The target is the antirestriction protein ArdR from the Pseudomonas syringae group.

Target sequence: MQQLIEALRSTAAKWRAGNLEYREGVVLIWQGAVYGWKDSLRDPSDENPGVYAVNETDHIFIAEGGDECNGAKCWVAAVLDNK

Starting nanobody, numbered sequentially rather than by an antibody scheme: QVQLQESGGGLVQAGGSLRLSCAASGSTSIFDEMGWYRQAPGKLRELVAAIFSPGGKDYADSVKGRFTISRDNAKNTVYLQMNSLKAEDTAVYYCNARNFLIEGTQDYWGQGTQVTVSS

Structure prediction before any mutation:
């Protein structure tokens, strides 16, 4: 869990470093690779369930619920479980 | 070289429908994103709809429920089905394709196709 969060943050940060014009918004990640960017976190029903979004302050969201045909039901914040 | 060719634009009465197509040539595989932007005179180019490789979509609020984006990967072609057209949909519509590479996003644009909605 923590390893996934760190990997997502690292992936987004590397992408932003080579794509400086994309300073705001969310980096969209599917199966470990950046596939898109949106200027805001919105409209979960437009997303395939299971995609990740990483904002510019390294907060992570996952598109949850629904199905592939109807999209996700919500964006859920990924919470680090510090122990 | 990647080239994008739009088709399907034209003049239509309000309430009518059009289907735009954009075929990509010179591409080796599926783009991360394909989509449609539009620009009306005196306005900035704005997103209309995009479709992403994992199947996700992005629609402008003004077109949700009326426009549907789809793609045919075998033909490397993206489609925009535009229903319930309104006068404010009048614009030049541009096909766009993107790869979100670590070293920089690759952007490709078509030349545009005019859509005119008369009242």
């Amino acid at each position: 869990m923590q390893q996934l969060i760190e990997a997502l943050r690292s992936t987004a940060a590397k992408w932003r470093a080579g794509n400086l014009e994309y300073r705001e918004g969310v980096v969209l990640i599917w199966q470990g690779a950046v596939y898109g960017w949106k200027d805001s976190l919105r409209d979960p029903s437009d997303e395939n369930p299971g995609v990740y979004a990483v904002n510019e302050t390294d907060h992570i969201f996952i598109a949850e619920g629904g199905d592939e045909c109807n999209g996700a039901k919500c964006w859920v914040a990924a919470v680090l479980d510090n122990k | 070289q990647v080239q994008l060719q739009e088709s399907g634009g034209g003049l239509v009465q309000a309430g009518g429908s059009l289907r735009l197509s954009c075929a990509a040539s010179g591409s080796t595989s599926i783009f991360d994103e394909m989509g449609w932007y539009r620009q009306a005179p005196g306005k900035l180019r704005e997103l209309v709809a995009a479709i992403f490789s994992p199947g996700g979509k992005d629609y402008a609020d003004s077109v949700k429920g009326r426009f549907t984006i789809s793609r045919d990967n075998a033909k490397n072609t993206v489609y925009l089905q535009m229903n319930s057209l309104k006068a404010e949909d009048t614009a030049v519509y541009y096909c766009n394709a993107r790869n979100f590479l670590i070293e920089g996003t690759q952007d490709y644009w078509g030349q545009g196709t005019q859509v005119t909605v008369s009242s």

All structures and binding changes described here are computational predictions, not laboratory measurements.

The first trial, F52Y in the nanobody's CDR2, scores above the starting design. Tyr52 lies against target Tyr35, Gly36 and Lys38 just as phenylalanine did, so its own contacts do not explain the gain. Elsewhere, binder Asp61 no longer sits close to target Asp43, which may relieve some charge repulsion. The mutation is kept.

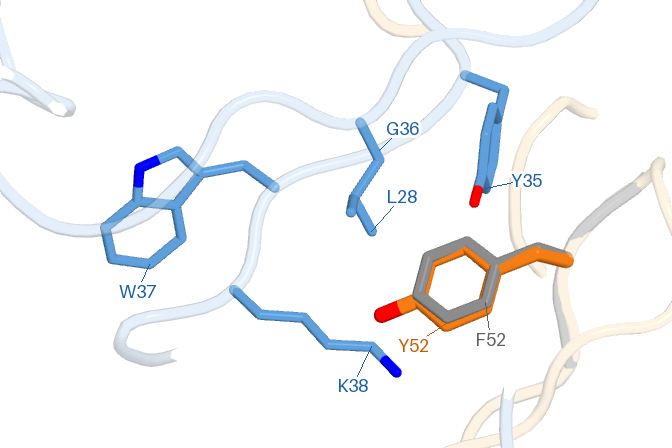
F52Y beside target Tyr35, Gly36 and Lys38, with the old side chain in gray, the new one in orange and target residues in blue. Dashes in these pictures mark polar contacts in a single prediction; the text follows the consensus of the predictions, so the two can differ.

R98K, in CDR3, ranks about level with the best design so far. Arg98 has no consistent partner on the target, and lysine only grazes target Tyr22. Exchanging one positive side chain for another at the edge of the interface seems to matter little, and Arg98 stays.

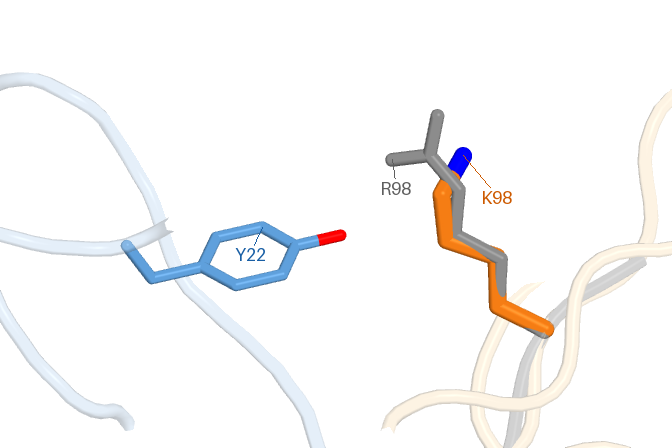
R98K with target Tyr22.

The CDR2 pair P54V+D58Q is predicted to impair binding severely. Binder Pro54 rests against target Trp30, Tyr35 and Asn48 and makes a backbone hydrogen bond to Asn48, while binder Asp58 contacts target Lys38 and forms a salt bridge with Arg42. The variant cannot be placed reliably on the target. Losing the rigid proline ring, the charge or both could be responsible, and neither mutation is kept.

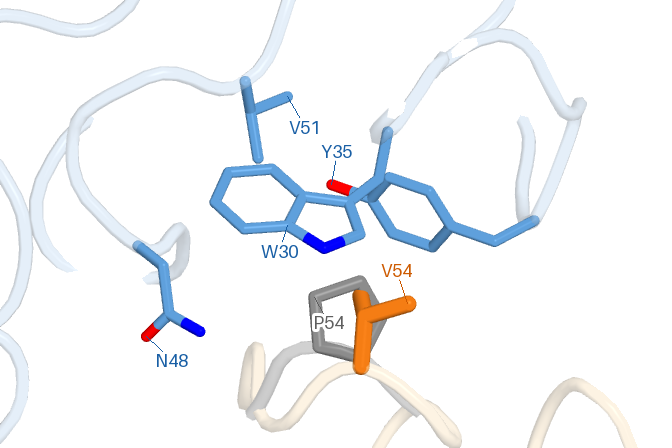
P54V among target Trp30, Tyr35, Asn48 and Val51.

D58H on its own ranks better and is carried forward. His58 gives up the Arg42 salt bridge and the Lys38 contact, and instead packs against target Asp46 and hydrogen-bonds to it. Binder Tyr52 also loses its packing with target Gly36 and Lys38, and binder Lys57 its backbone bond to Lys38. Histidine can donate a hydrogen bond to a carboxylate that aspartate would repel, and this pairing apparently outweighs the losses.

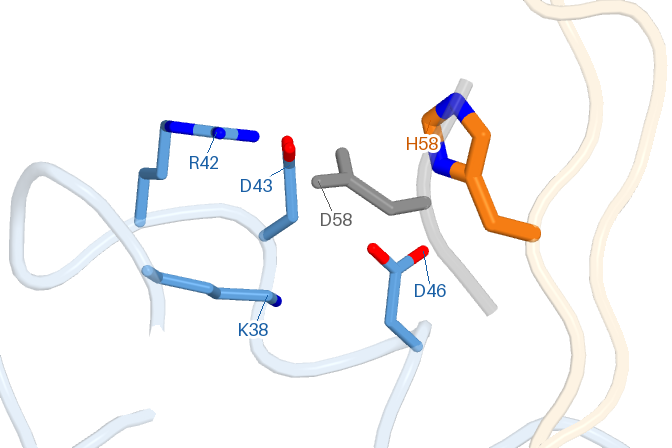
D58H with target Lys38, Arg42, Asp43 and Asp46.

With G104N in CDR3, the nanobody scores far below the best design so far. Both residues only brush target Gly18 and Asn19, so the contacts offer no explanation. The loop may need a backbone shape that glycine adopts more easily, and Gly104 is retained.

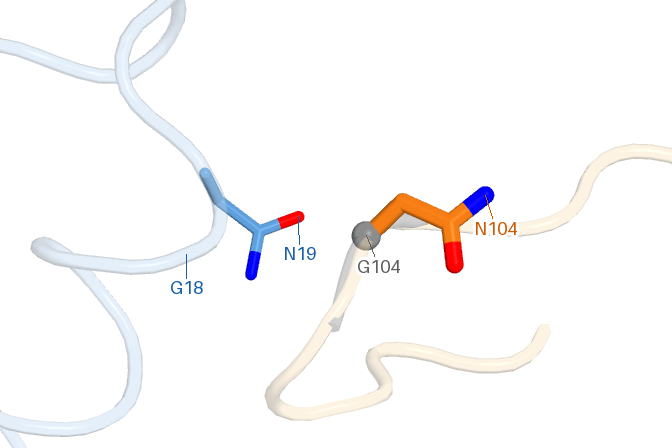
G104N next to target Gly18 and Asn19.

G55S, in CDR2, is predicted to diminish binding sharply and is discarded. Gly55 makes no lasting contact with the target, yet the serine variant has no dependable binding mode. A plausible reading is that glycine permits a turn that positions the neighboring contact residues.

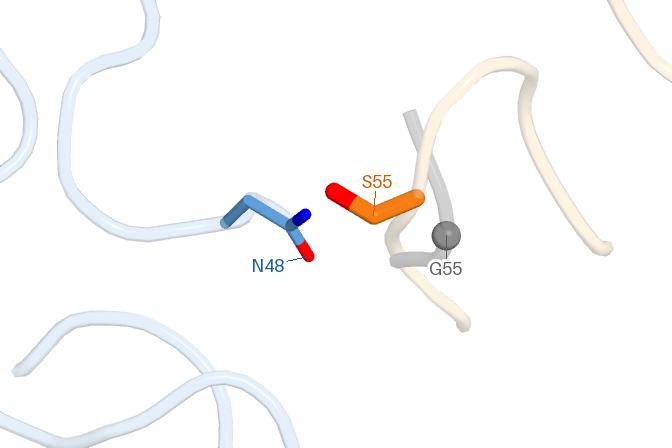
G55S near target Asn48, overlaid on the earlier design's pose.

T105V, in CDR3, is predicted to improve binding and is adopted. Valine loses the threonine hydroxyl's hydrogen bond to target Asn19 but keeps the backbone bond to that residue and the packing against target Tyr22. The two side chains are similar in shape, so the gain may come from presenting a fully nonpolar surface to the aromatic ring.

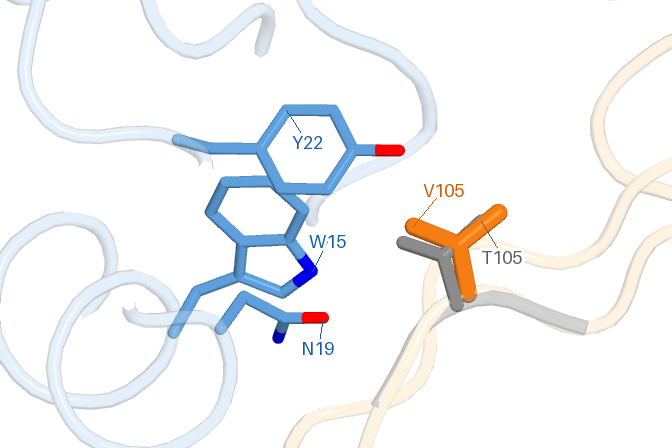
T105V with target Trp15, Asn19 and Tyr22.

K57A+I102D, spanning CDR2 and CDR3, ranks far worse and is dropped. Both original residues bond through their backbones, Lys57 to the backbone of target Asp46 and Ile102 to target Asn19. Such bonds could in principle survive a side-chain change, but no credible complex is modelled. Removing a positive charge near Asp46 or adding a carboxylate by the target helix could each be costly, and the trial does not separate them.

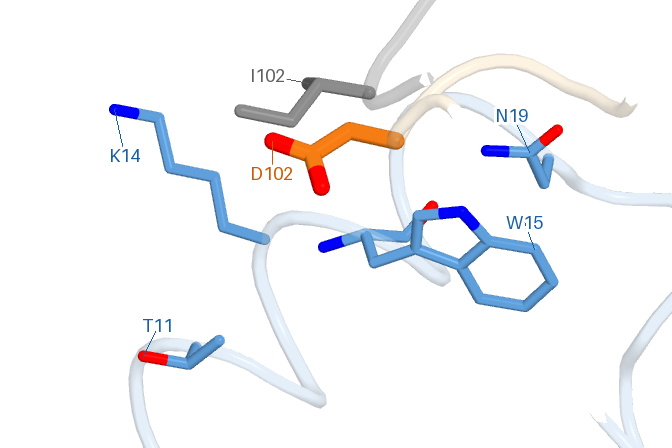
I102D near target Lys14, Trp15 and Asn19, overlaid on the earlier design's pose.

The CDR2 mutation P54Y scores far below the best design so far. Pro54 at this stage nestles against target Trp30, Tyr35 and Val51, whereas the tyrosine variant's placement is uncertain. Proline is kept, and its compact ring probably both fits this hydrophobic patch and holds the loop in shape.

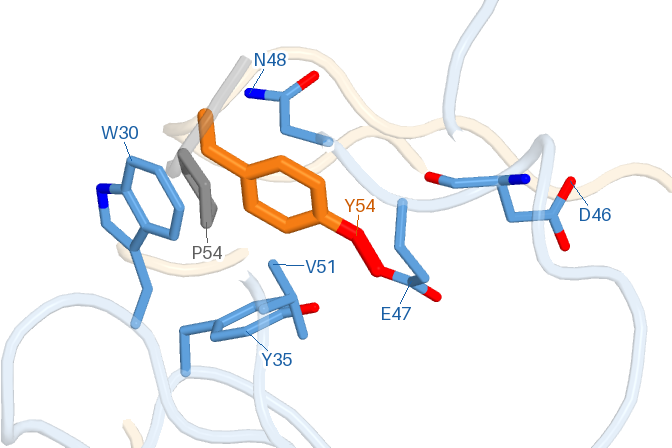
P54Y with target Trp30, Tyr35, Asn48 and Val51.

I102P, in CDR3, leaves predicted binding essentially unchanged. Proline preserves the backbone hydrogen bond to target Asn19, suggesting that the isoleucine side chain adds little and that the loop tolerates a constraint here. The best design so far keeps Ile102.

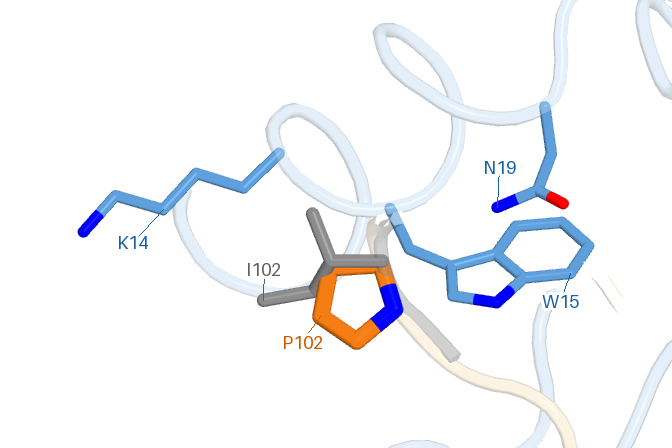
I102P beside target Lys14, Trp15 and Asn19.

Combining CDR2 and CDR3 mutations in S53N+F100W gives a design that ranks far worse. Ser53 lightly touches target Tyr35, while Asn53 finds no stable partner. Trp100 retains the phenylalanine's backbone bond to target Trp15 and its packing with Trp15, Tyr35 and Gly36. It also reaches target Tyr22 and Trp37 and hydrogen-bonds to the Tyr35 backbone. These richer contacts do not explain the drop, which cannot be assigned to either mutation alone. Both are rejected.

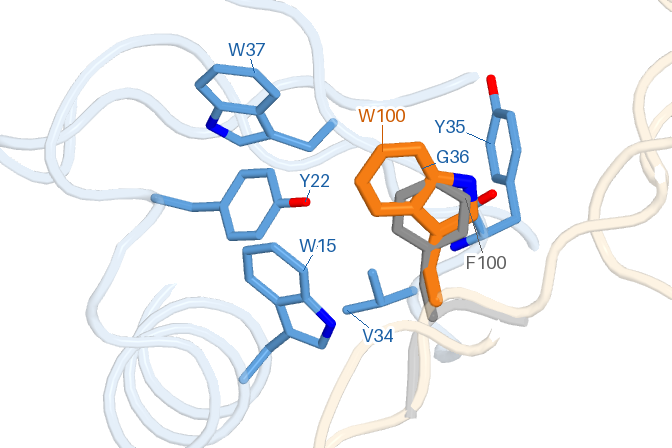
F100W among target Trp15, Tyr22, Tyr35, Gly36 and Trp37.

F100T+G104N, both in CDR3, is predicted to impair binding heavily and is set aside. The variant has no well-defined position on the target. Threonine is probably too small to replace the ring lying against target Trp15, Tyr35 and Gly36, but G104N alone already causes a large drop, so the cost of F100T is unknown.

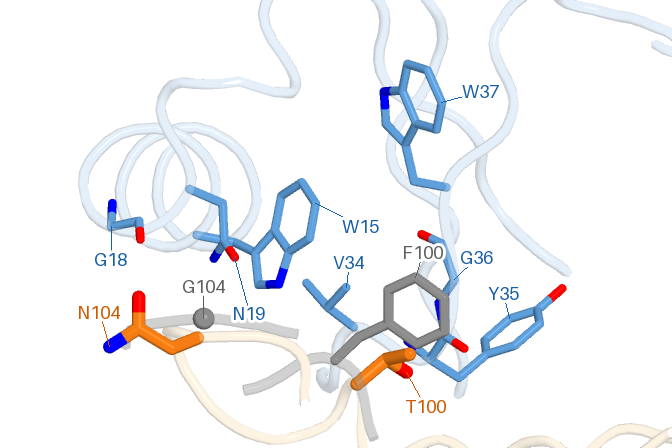
F100T+G104N near target Trp15, Gly18, Asn19 and Tyr35, overlaid on the earlier design's pose.

The single mutation F100H scores below the best design so far. Histidine keeps the backbone bond to target Trp15 and the same packing partners, and adds a hydrogen bond to the backbone of target Tyr35. That bond may not repay the cost of removing a polar ring from water at this largely aromatic site. Phe100 remains.

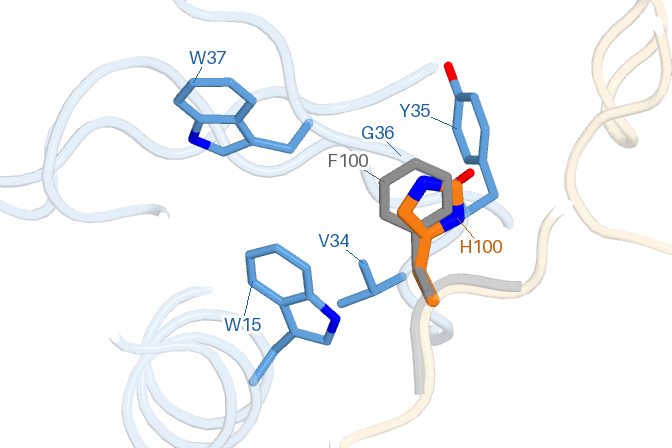
F100H with target Trp15, Tyr35 and Gly36.

For V105P in CDR3, the prediction is greatly diminished binding. Proline still lies against target Tyr22, but the backbone hydrogen bond to target Asn19 disappears. Threonine and valine both make this bond, and proline has no amide hydrogen to donate, which is the likely cause. Val105 stays.

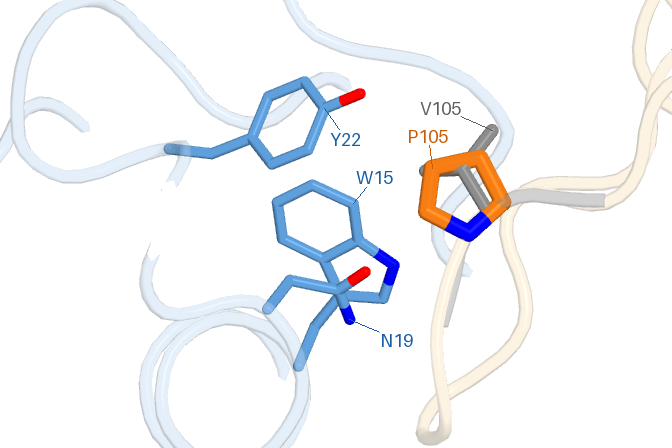
V105P beside target Trp15, Asn19 and Tyr22.

S53R+I102P is predicted to boost binding, and both mutations are carried forward. In CDR2, where serine only skimmed target Tyr35, Arg53 packs against it and hydrogen-bonds to the backbone of target Ala33 and Val34. In CDR3, Pro102 maintains the backbone bond to target Asn19. Because I102P alone is neutral, the gain probably comes from arginine, whose long side chain can carry hydrogen-bond donors to the target strand.

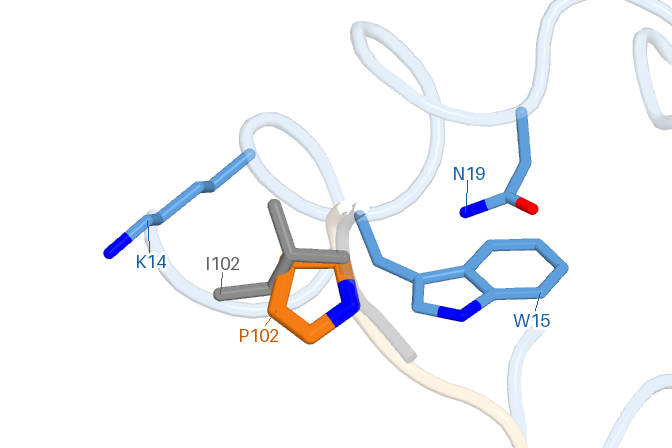
I102P with target Lys14, Trp15 and Asn19.

G56L, in CDR2, ranks far worse and is not kept. Gly56 sits at the fringe of target Asp46, Glu47 and Asn48, and the leucine variant yields no trustworthy arrangement. A bulky nonpolar side chain may crowd this polar stretch or distort the binder loop.

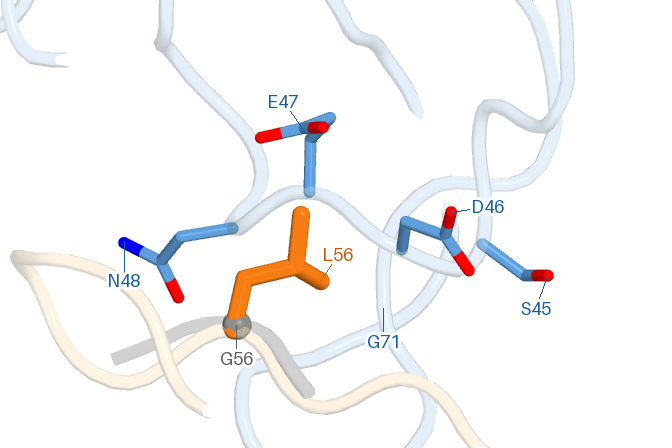
G56L near target Asp46, Glu47 and Asn48, overlaid on the earlier design's pose.

R53F, also in CDR2, scores far below the best design so far, so Arg53 is retained. How the variant would sit on the target is unresolved. Phenylalanine could in principle pack against target Tyr35, but its ring cannot hydrogen-bond to the Ala33 and Val34 backbone, which suggests that those bonds matter.

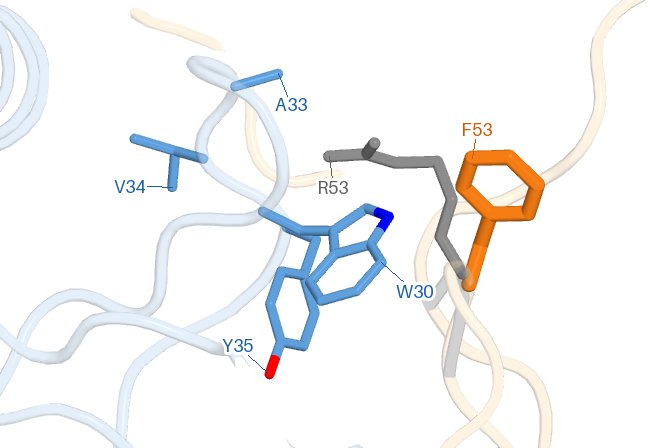
R53F with target Trp30, Ala33, Val34 and Tyr35.

The best design overall carries F52Y+S53R+D58H+I102P+T105V. It ranks far better than the starting nanobody, and its interface is predicted with confidence.

Final sequence: QVQLQESGGGLVQAGGSLRLSCAASGSTSIFDEMGWYRQAPGKLRELVAAIYRPGGKHYADSVKGRFTISRDNAKNTVYLQMNSLKAEDTAVYYCNARNFLPEGVQDYWGQGTQVTVSS

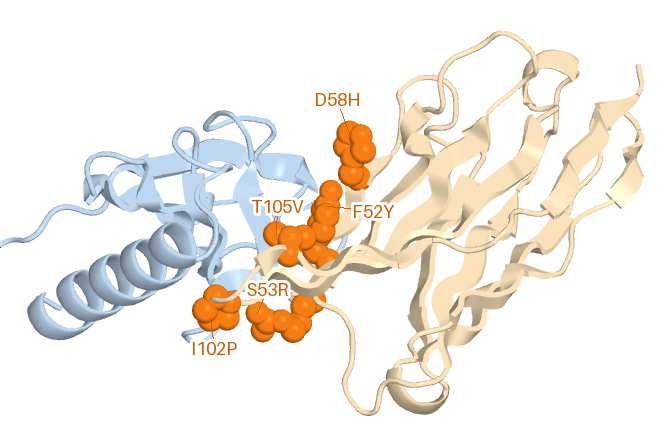
The final complex, with the target in pale blue, the binder in pale orange and side chains that differ from the start as orange spheres.

The predictions favor a binder that surrounds target Tyr35 with Asp32, Tyr52, Arg53, Pro54 and Phe100. In CDR2, they prefer tyrosine at 52, a long hydrogen-bond donor at 53 and a compact proline at 54. Target Asp46 is engaged by the backbone of binder Lys57 and by histidine at 58, which outperforms a salt-bridging aspartate. In CDR3, they favor a nonpolar aromatic ring at 100 and a small hydrophobic side chain at 105 against target Tyr22, with the backbones of 100, 101, 102 and 105 bonding to the target helix at Trp15 and Asn19.

The predictions argue against replacing binder Gly55, Gly56 or Gly104, however slight their contacts, and against aromatic residues at 53 or 54. Proline is tolerated at 102, where the backbone bond survives, but is best avoided at 105, where it is lost. At 100, an extra hydrogen bond appears to be no reason to give up phenylalanine.